Mutating a nanobody against a HicA family toxin

The target was a bacterial addiction module toxin of the HicA family: MPKIPGVNPEQAVKALEKVGFRMIRQGKHIIMSDGIIRLTLPRHNPINAFTRGAIARDAGLSPEEFKKLL

The starting design was a 122-residue nanobody: EVQLVESGGRLVRTGGSLRLSCAASGRTLNDYRIGWFRQAPGKEREVVAAIRFSKGLTWHADFVKGRFTISRDNAKNTVYLQMNSLKPEDTAVYYCAAKRIYPSDEGGPLYWGQGTQVTVSS

Here is the predicted structure of the unmutated complex.
């Protein structure tokens, strides 16, 4: 199973923008939406592996697809 | 352009089950995320569950987890919402919505069905 490498919040935002998400708020956390679902991204660097997996899954992306967008 | 038609909403008793369908025409849903939303009287529309059609990857809101399951049938270009253990608070108009997922920088518009009424009696 391929692993997602260490990811900072800016890389995650740019990756998700490629699949239709836009930042709708930033503060303590980054909130992105594609109009259907909302994603909460941490501001801490790097984003841990469990959280990266959850972000990809919630965005409807396989780990491989998310890795390719990074 | 995709058109969405929901069906399956009806009156059911508390504890009952119901399956909603969202049939799509115009385009295949392969490149789309589909969401089920609901809107109860006097409340804001809220997302219930979502699926990436081509991959079958799903998301469910916490308030329906374990009771509702989103799924799809590629051959029928259709998304389903299986609703179990229904409660009166699940009473709402249920809508499906679709949004194209792009690997590029552009997202498409959000397409909505007309809705189907689900009523759960005591």
């Amino acid at each position: 199973m391929p692993k997602i490498p260490g990811v900072n919040p800016e890389q995650a935002v740019k990756a998700l923008e490629k699949v239709g998400f836009r930042m709708i708020r930033q503060g303590k956390h980054i909130i992105m939406s594609d109009g259907i679902i909302r994603l909460t991204l941490p501001r801490h660097n790097p984003i841990n592996a469990f959280t990266r997996g959850a972000i990809a899954r919630d965005a409807g992306l396989s780990p491989e697809e998310f890795k390719k967008l990074l | 352009e995709v058109q969405l038609v929901e069906s399956g909403g009806r009156l059911v008793r508390t504890g009952g089950s119901l399956r909603l369908s969202c049939a799509a025409s115009g385009r295949t849903l392969n490149d789309y995320r589909i969401g089920w939303f609901r809107q109860a009287p006097g409340k804001e529309r809220e997302v219930v569950a979502a699926i990436r059609f081509s991959k079958g990857l799903t998301w469910h809101a916490d308030f329906v987890k374990g009771r509702f399951t989103i799924s799809r049938d590629n051959a029928k270009n259709t998304v389903y919402l299986q609703m179990n253990s229904l409660k009166p608070e699940d009473t709402a108009v249920y809508y499906c919505a679709a949004k194209r997922i792009y690997p590029s920088d552009e997202g498409g518009p959000l397409y909505w069905g007309q809705g189907t009424q689900v009523t759960v009696s005591s």

All structures here were modelled, so every effect on binding is a prediction rather than a measurement. Residues are numbered sequentially along each chain.

At the start, the binder's Arg33, Phe37, Val47, Lys99 and Leu110 gathered around Ile36, in a target loop, and Arg33 formed a salt bridge with target Asp34. In CDR2, Arg52 and Lys55 paired with target Glu65, Leu57 lay against target Gly60 and Leu61, and Trp59 covered target Ile37 and Asp58. In CDR3, Ile101 and Ser104 met a target helix at Val19 and Lys18.

1. With R33Y/L110Y installed, the nanobody was predicted to be a far inferior binder. Besides its salt bridge, Arg33 in CDR1 had touched target Phe21, Ile36 and Ile37 and hydrogen-bonded to the backbone of target Ala59. The variant could not be placed reliably. Lost charge or crowding around target Ile36 could have been responsible.

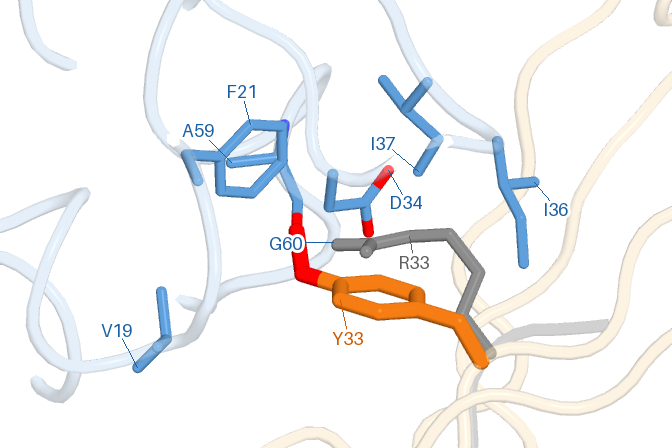
R33Y is shown with the old side chain gray, the new one orange, and target residues including Asp34 and Ile36 blue. These views use one predicted model apiece and draw its polar contacts as dashes; the discussion ignores those that don't recur across predictions.

2. Checked computationally, R33L/K55Y looked like a downgrade. Both mutations removed positive charges that had paired with target acids, Asp34 for binder Arg33 and Glu65 for binder Lys55. No dependable model of the complex emerged, and the two effects could not be separated.

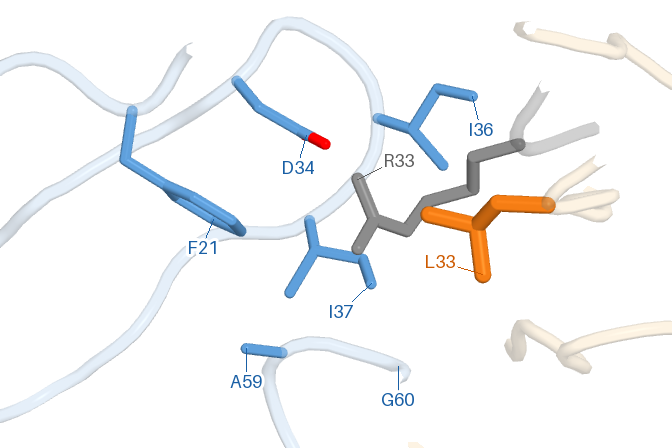
R33L is shown with target Phe21, Asp34, Ile36 and Ile37.

3. For Y102D, the predicted binding outlook was neutral. Tyr102 in CDR3 had only grazed target Lys18, Val19 and Gly20, and aspartate grazed Lys18 alone. Binder Arg33 also lost its contact with target Phe21. The ring apparently contributed little in this setting, and the working design kept its tyrosine.

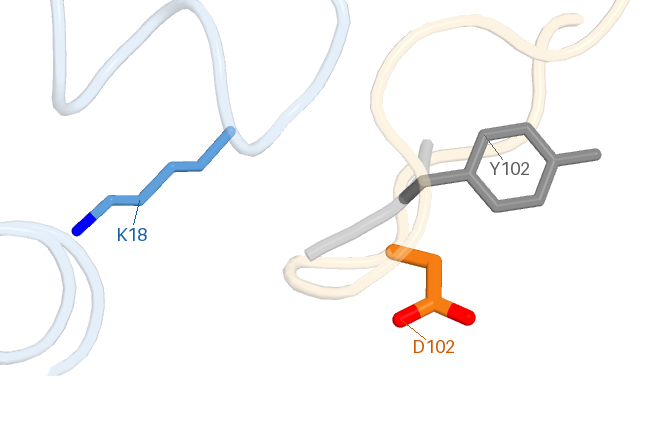
Y102D is shown beside target Lys18.

4. I34L/A50F made predicted binding weaker. Binder Ile34 and Ala50 had both been at the fringe of target Ile36, with Ala50 also near target Ile37. A phenyl ring may not have fitted where a methyl group had sat, but without a trustworthy pose the cause stayed open.

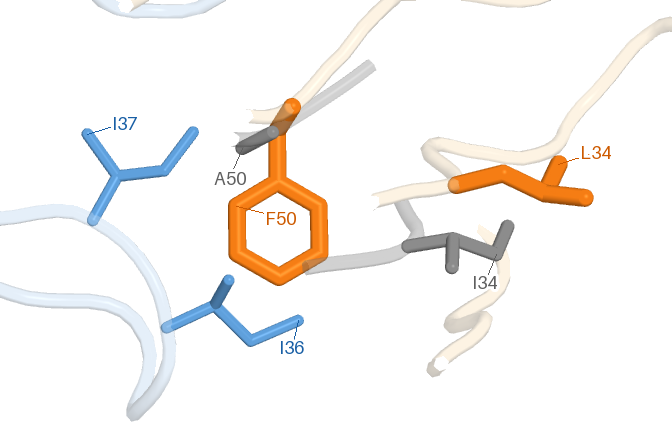
I34L/A50F is shown with target Ile36 and Ile37.

5. The R33M variant's computed binding underperformed the working design. Methionine is long and flexible, but it can replace neither arginine's salt bridge to target Asp34 nor its hydrogen bond to target Ala59. Although the variant's placement was uncertain, this single mutation suggested that hydrophobic contact alone was insufficient here.

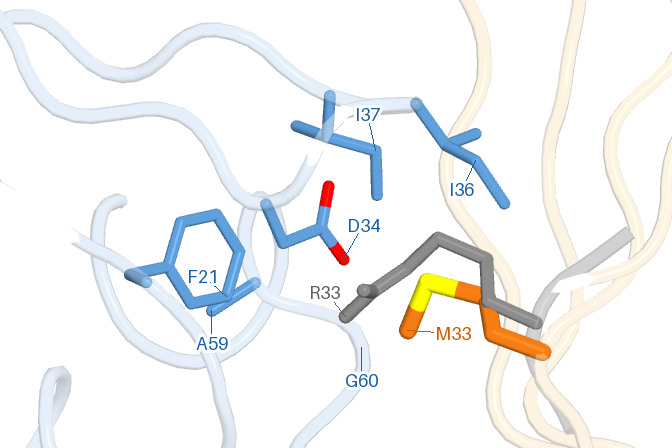
R33M is shown among target Asp34, Ile36, Ile37 and Ala59.

6. With R52Q/K55G installed, the nanobody was expected to be an inferior binder. The pair removed both CDR2 charges facing target Glu65, including the arginine that had hydrogen-bonded to the backbone of target Gly60. Modelling settled on no clear arrangement, but leaving Glu65 without a good partner was a plausible cost.

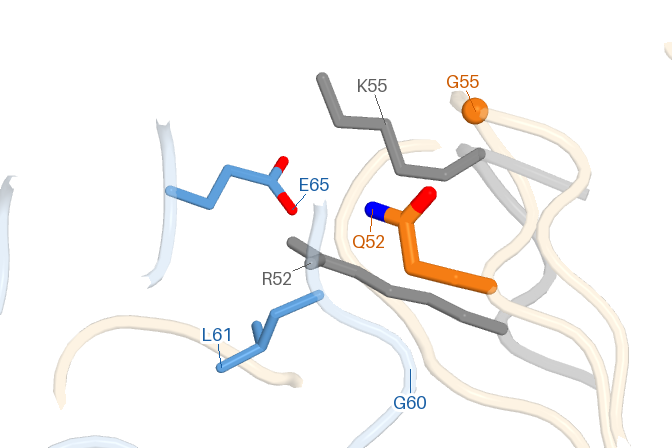
R52Q/K55G is shown with target Gly60, Leu61 and Glu65.

7. Once modelled, R33K/K55N looked like a large upgrade, and it became the working design. Binder Lys33 kept the salt bridge to target Asp34 and the contact with Ile36, while shedding arginine's other contacts. Binder Asn55 traded the salt bridge with target Glu65 for a hydrogen bond to the Gly60 backbone. Elsewhere, binder Lys99 left target Ile36 and bonded to the Asp34 backbone. The smaller side chains may have let the loops seat better, though neither mutation could be credited alone.

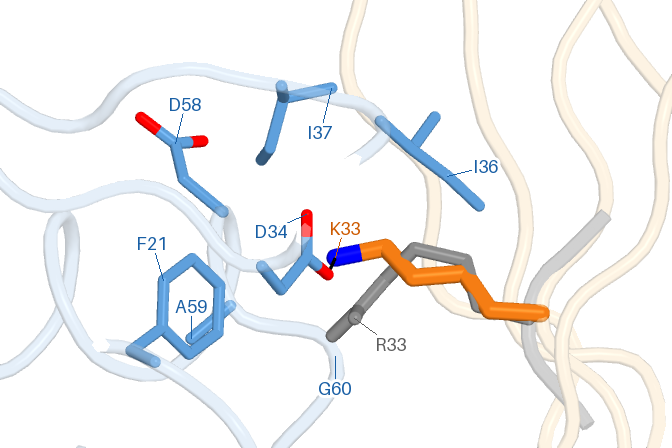
R33K is shown with target Phe21, Asp34, Ile36 and Ala59.

8. For K33L/R52H, the predicted outlook was strongly negative, with no reliable bound structure. Leucine could not pair with target Asp34, and histidine, shorter than arginine and mostly neutral, was unlikely to reproduce the bonds to target Gly60 and Glu65. The result again fitted a need for positive charge at binder position 33.

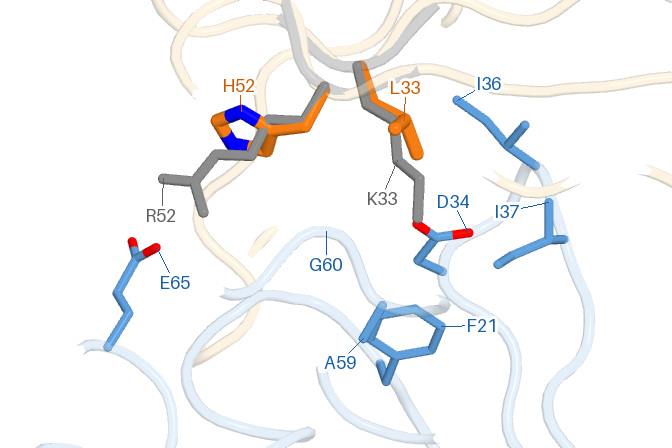
K33L/R52H is overlaid on the earlier design's pose, with target Asp34, Ile36, Gly60 and Glu65.

9. W59M made modelled binding far weaker. The broad indole of binder Trp59 had rested on target Ile37 and Asp58, and without it the nanobody found no convincing position. A thin, flexible methionine probably could not cover the same surface.

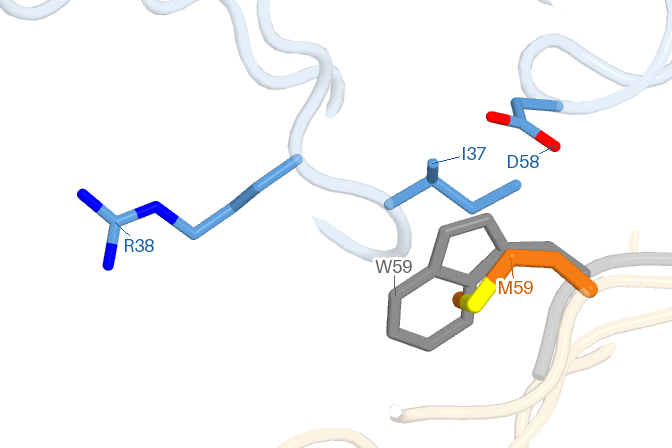
W59M is shown with target Ile37, Arg38 and Asp58.

10. The L57I variant's predicted binding paralleled that of the working design, which stayed unchanged. Isoleucine preserved leucine's contacts with target Gly60 and Leu61 and also reached target Arg57 and Ser62. Either hydrophobic shape seemed acceptable, and touching more of the target brought no clear benefit.

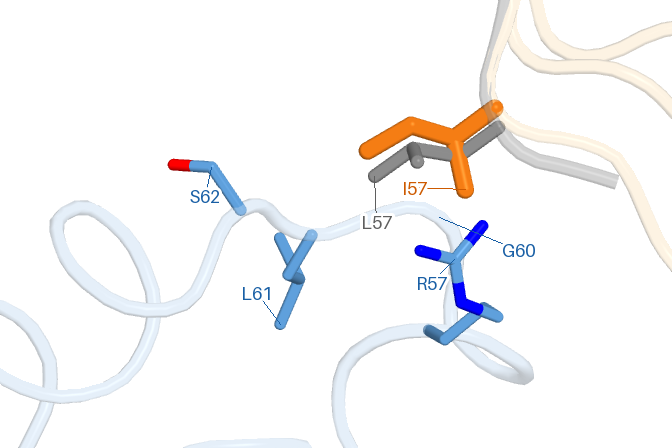
L57I is shown against target Arg57, Gly60, Leu61 and Ser62.

11. With D105T/L110Y installed, the nanobody was computed to be a much poorer binder, and its docking was unresolved. Binder Asp105 had merely brushed target Glu17, whereas Leu110 had pressed against target Ile36. Suspicion fell on the bulky, more polar tyrosine, shared with trial 1, although L110Y was never tested alone.

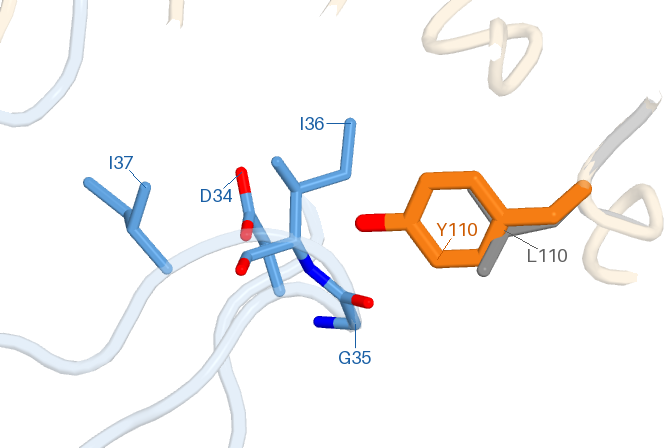
L110Y is overlaid on the earlier design's pose, beside target Asp34, Gly35, Ile36 and Ile37.

12. Checked by computation, R52M looked like a wash and was not kept. Methionine still lay against target Gly60 but gave up the hydrogen bond there and the salt bridge to target Glu65. Binder Asn55 gained a hydrogen bond to Glu65, perhaps compensating. In this background, the charge at binder position 52 appeared dispensable.

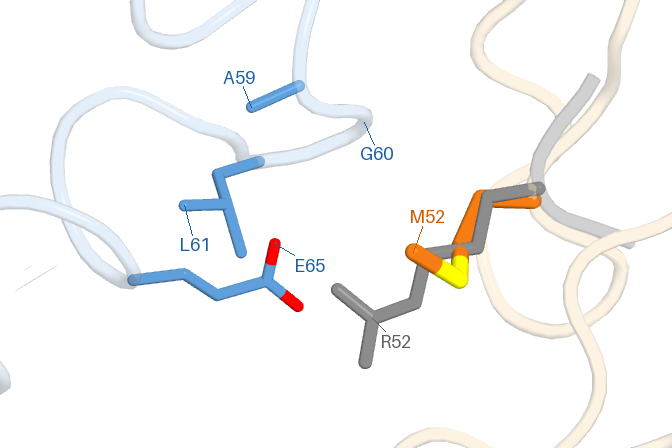
R52M is shown with target Ala59, Gly60, Leu61 and Glu65.

13. For S104T, the computed outlook was neutral, and serine stayed. In the working design, Ser104 only skimmed target Gly20, and threonine made similarly faint contact with target Glu17, Lys18 and Gly20. An extra methyl group at this edge seemed to matter little.

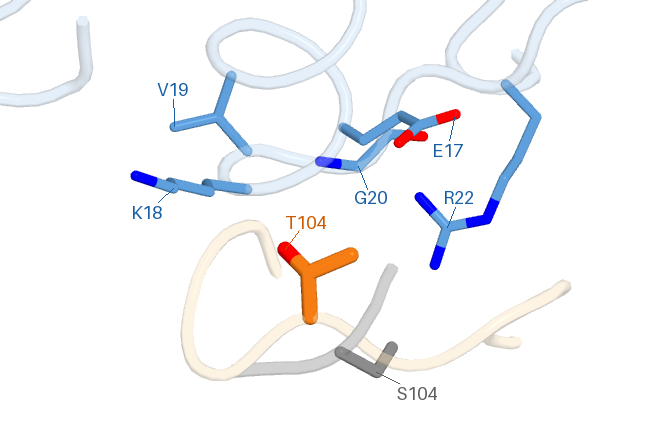
S104T is shown near target Glu17, Lys18 and Gly20.

14. L57D/E106W made predicted binding much weaker. Binder Asp57 replaced hydrophobic packing with a negative charge near target Glu65, a likely repulsion. Binder Glu106 had formed a salt bridge with target Arg22; tryptophan instead lay over target Gly20, Phe21 and Arg22 and bonded to the backbone of target Gly20 and Ser33. Binder Asn55 gained a bond to Glu65, but binder Arg52, Asn55 and Lys99 all lost hydrogen bonds to the target backbone. The new contacts apparently did not repay these losses.

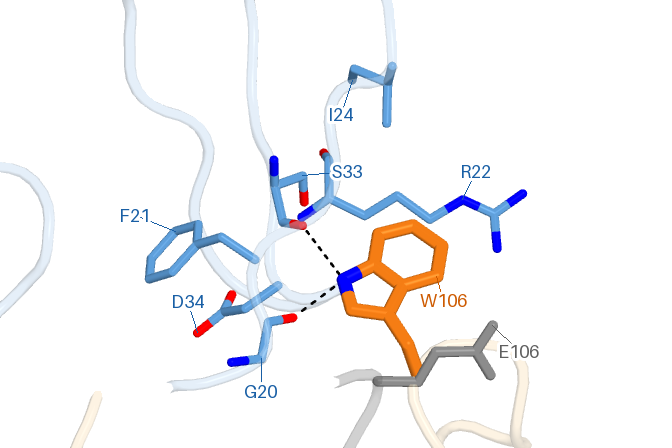
E106W is shown with target Gly20, Phe21, Arg22 and Ser33.

15. The K99R variant's modelled binding outperformed the working design, and the mutation was carried forward. This CDR3 arginine kept lysine's hydrogen bond to the backbone of target Asp34 and added one to that of target Gly20. Its guanidinium group can donate hydrogen bonds in several directions, which probably let it bridge the two target loops.

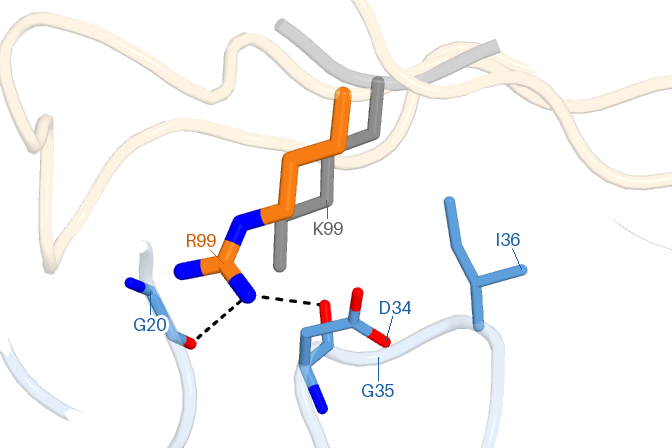
K99R is shown with target Gly20, Asp34, Gly35 and Ile36.

16. With L57T/E106W installed, the nanobody was predicted to be a far inferior binder. Threonine touched target Arg57 and Gly60 but lost Leu61. Binder Glu106, by then only lightly touching target Arg22, gave way to a tryptophan against target Glu17 and Lys18, and binder Asn55 lost its bond to Gly60. No negative charge was added this time, so the tryptophan, a polar residue at binder position 57, or both may have been at fault.

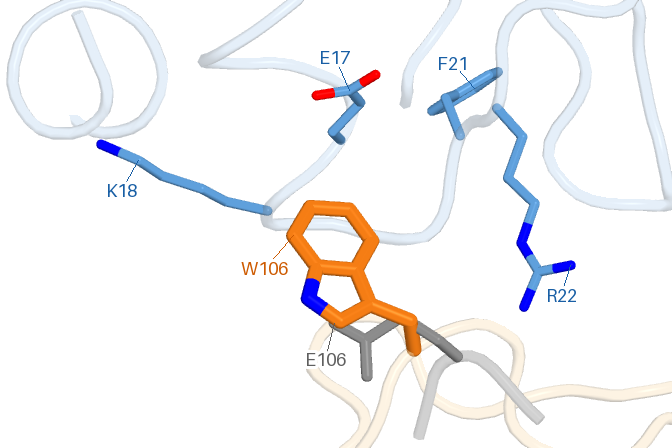
E106W is shown with target Glu17, Lys18, Phe21 and Arg22.

17. In the models, L57I/G107D looked like an upgrade, and it became the working design. Binder Ile57 added target Arg57 to the Gly60 and Leu61 contacts, while Asp107, like the glycine before it, had no lasting contact with the target. Binder Arg99 gained packing against target Gly20 and Ile36, as did binder Pro103 against target Val19. Since L57I alone had been neutral, the aspartate may have helped shape CDR3, but that earlier test preceded K99R and G107D was never isolated.

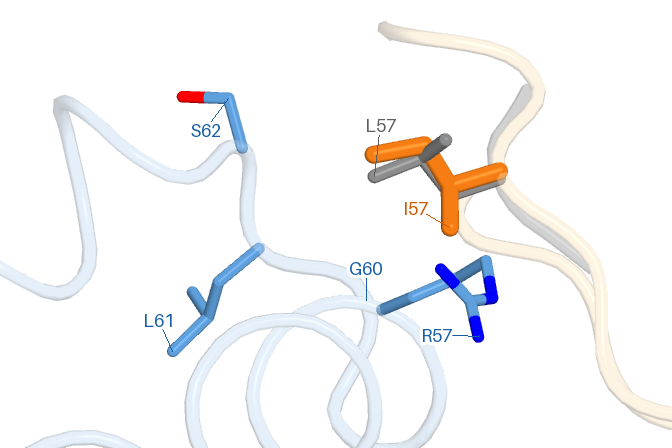
L57I is shown beside target Arg57, Gly60, Leu61 and Ser62.

18. For I34M/G35W, the predicted outlook was sharply negative. Binder Ile34 and Gly35 had made only glancing contact with target Ile36, and the variant gave no credible pose. Tryptophan in place of glycine may have filled the space that Ile36 needed or disturbed the nanobody's fold, though the contacts did not settle this.

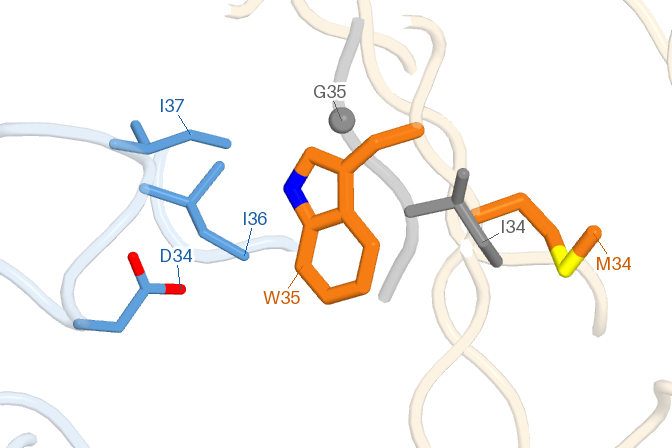
I34M/G35W is shown with target Asp34, Ile36 and Ile37.

The best design overall came from trial 17 and carried R33K/K55N/L57I/K99R/G107D. Its interface was modelled with confidence, and its predicted binding was far better than that of the start.

Its sequence was: EVQLVESGGRLVRTGGSLRLSCAASGRTLNDYKIGWFRQAPGKEREVVAAIRFSNGITWHADFVKGRFTISRDNAKNTVYLQMNSLKPEDTAVYYCAARRIYPSDEDGPLYWGQGTQVTVSS

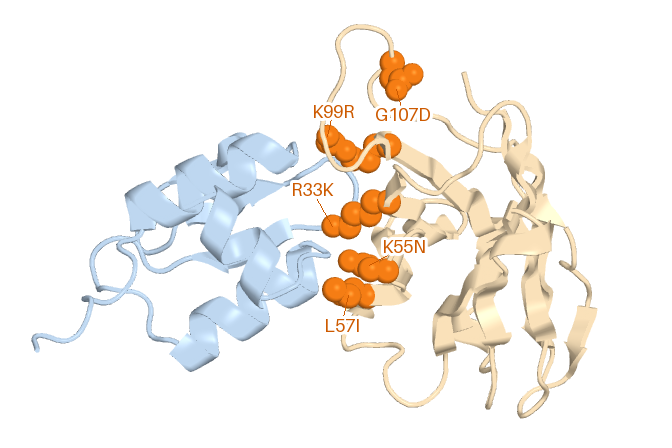
The final complex is shown with the target pale blue, the binder pale orange, and side chains that differ from the start as orange spheres.

The predictions favored a binder that enclosed target Ile36 with Phe37, Val47 and Leu110 and offered a positive charge to target Asp34 from position 33, a lysine in the best design. They also favored the broad ring of binder Trp59 over target Ile37 and Asp58, and an arginine at binder position 99 to reach the backbone of target Gly20 and Asp34. Around target Gly60, the preferred combination was a hydrogen-bonding Asn55, leucine or isoleucine at 57, and a long side chain at 52, either arginine or methionine. Binder Ile101, Tyr102 and Pro103 completed the final interface against target Val19, with Tyr102 also bonding to target Glu65.

The predictions argued most directly against an uncharged residue at binder position 33 and against giving up Trp59. Less certainly, because these mutations came in pairs, they disfavored large aromatics at binder positions 35, 50, 106 and 110, polar or acidic residues at 57, and leaving target Glu65 without a partner in CDR2.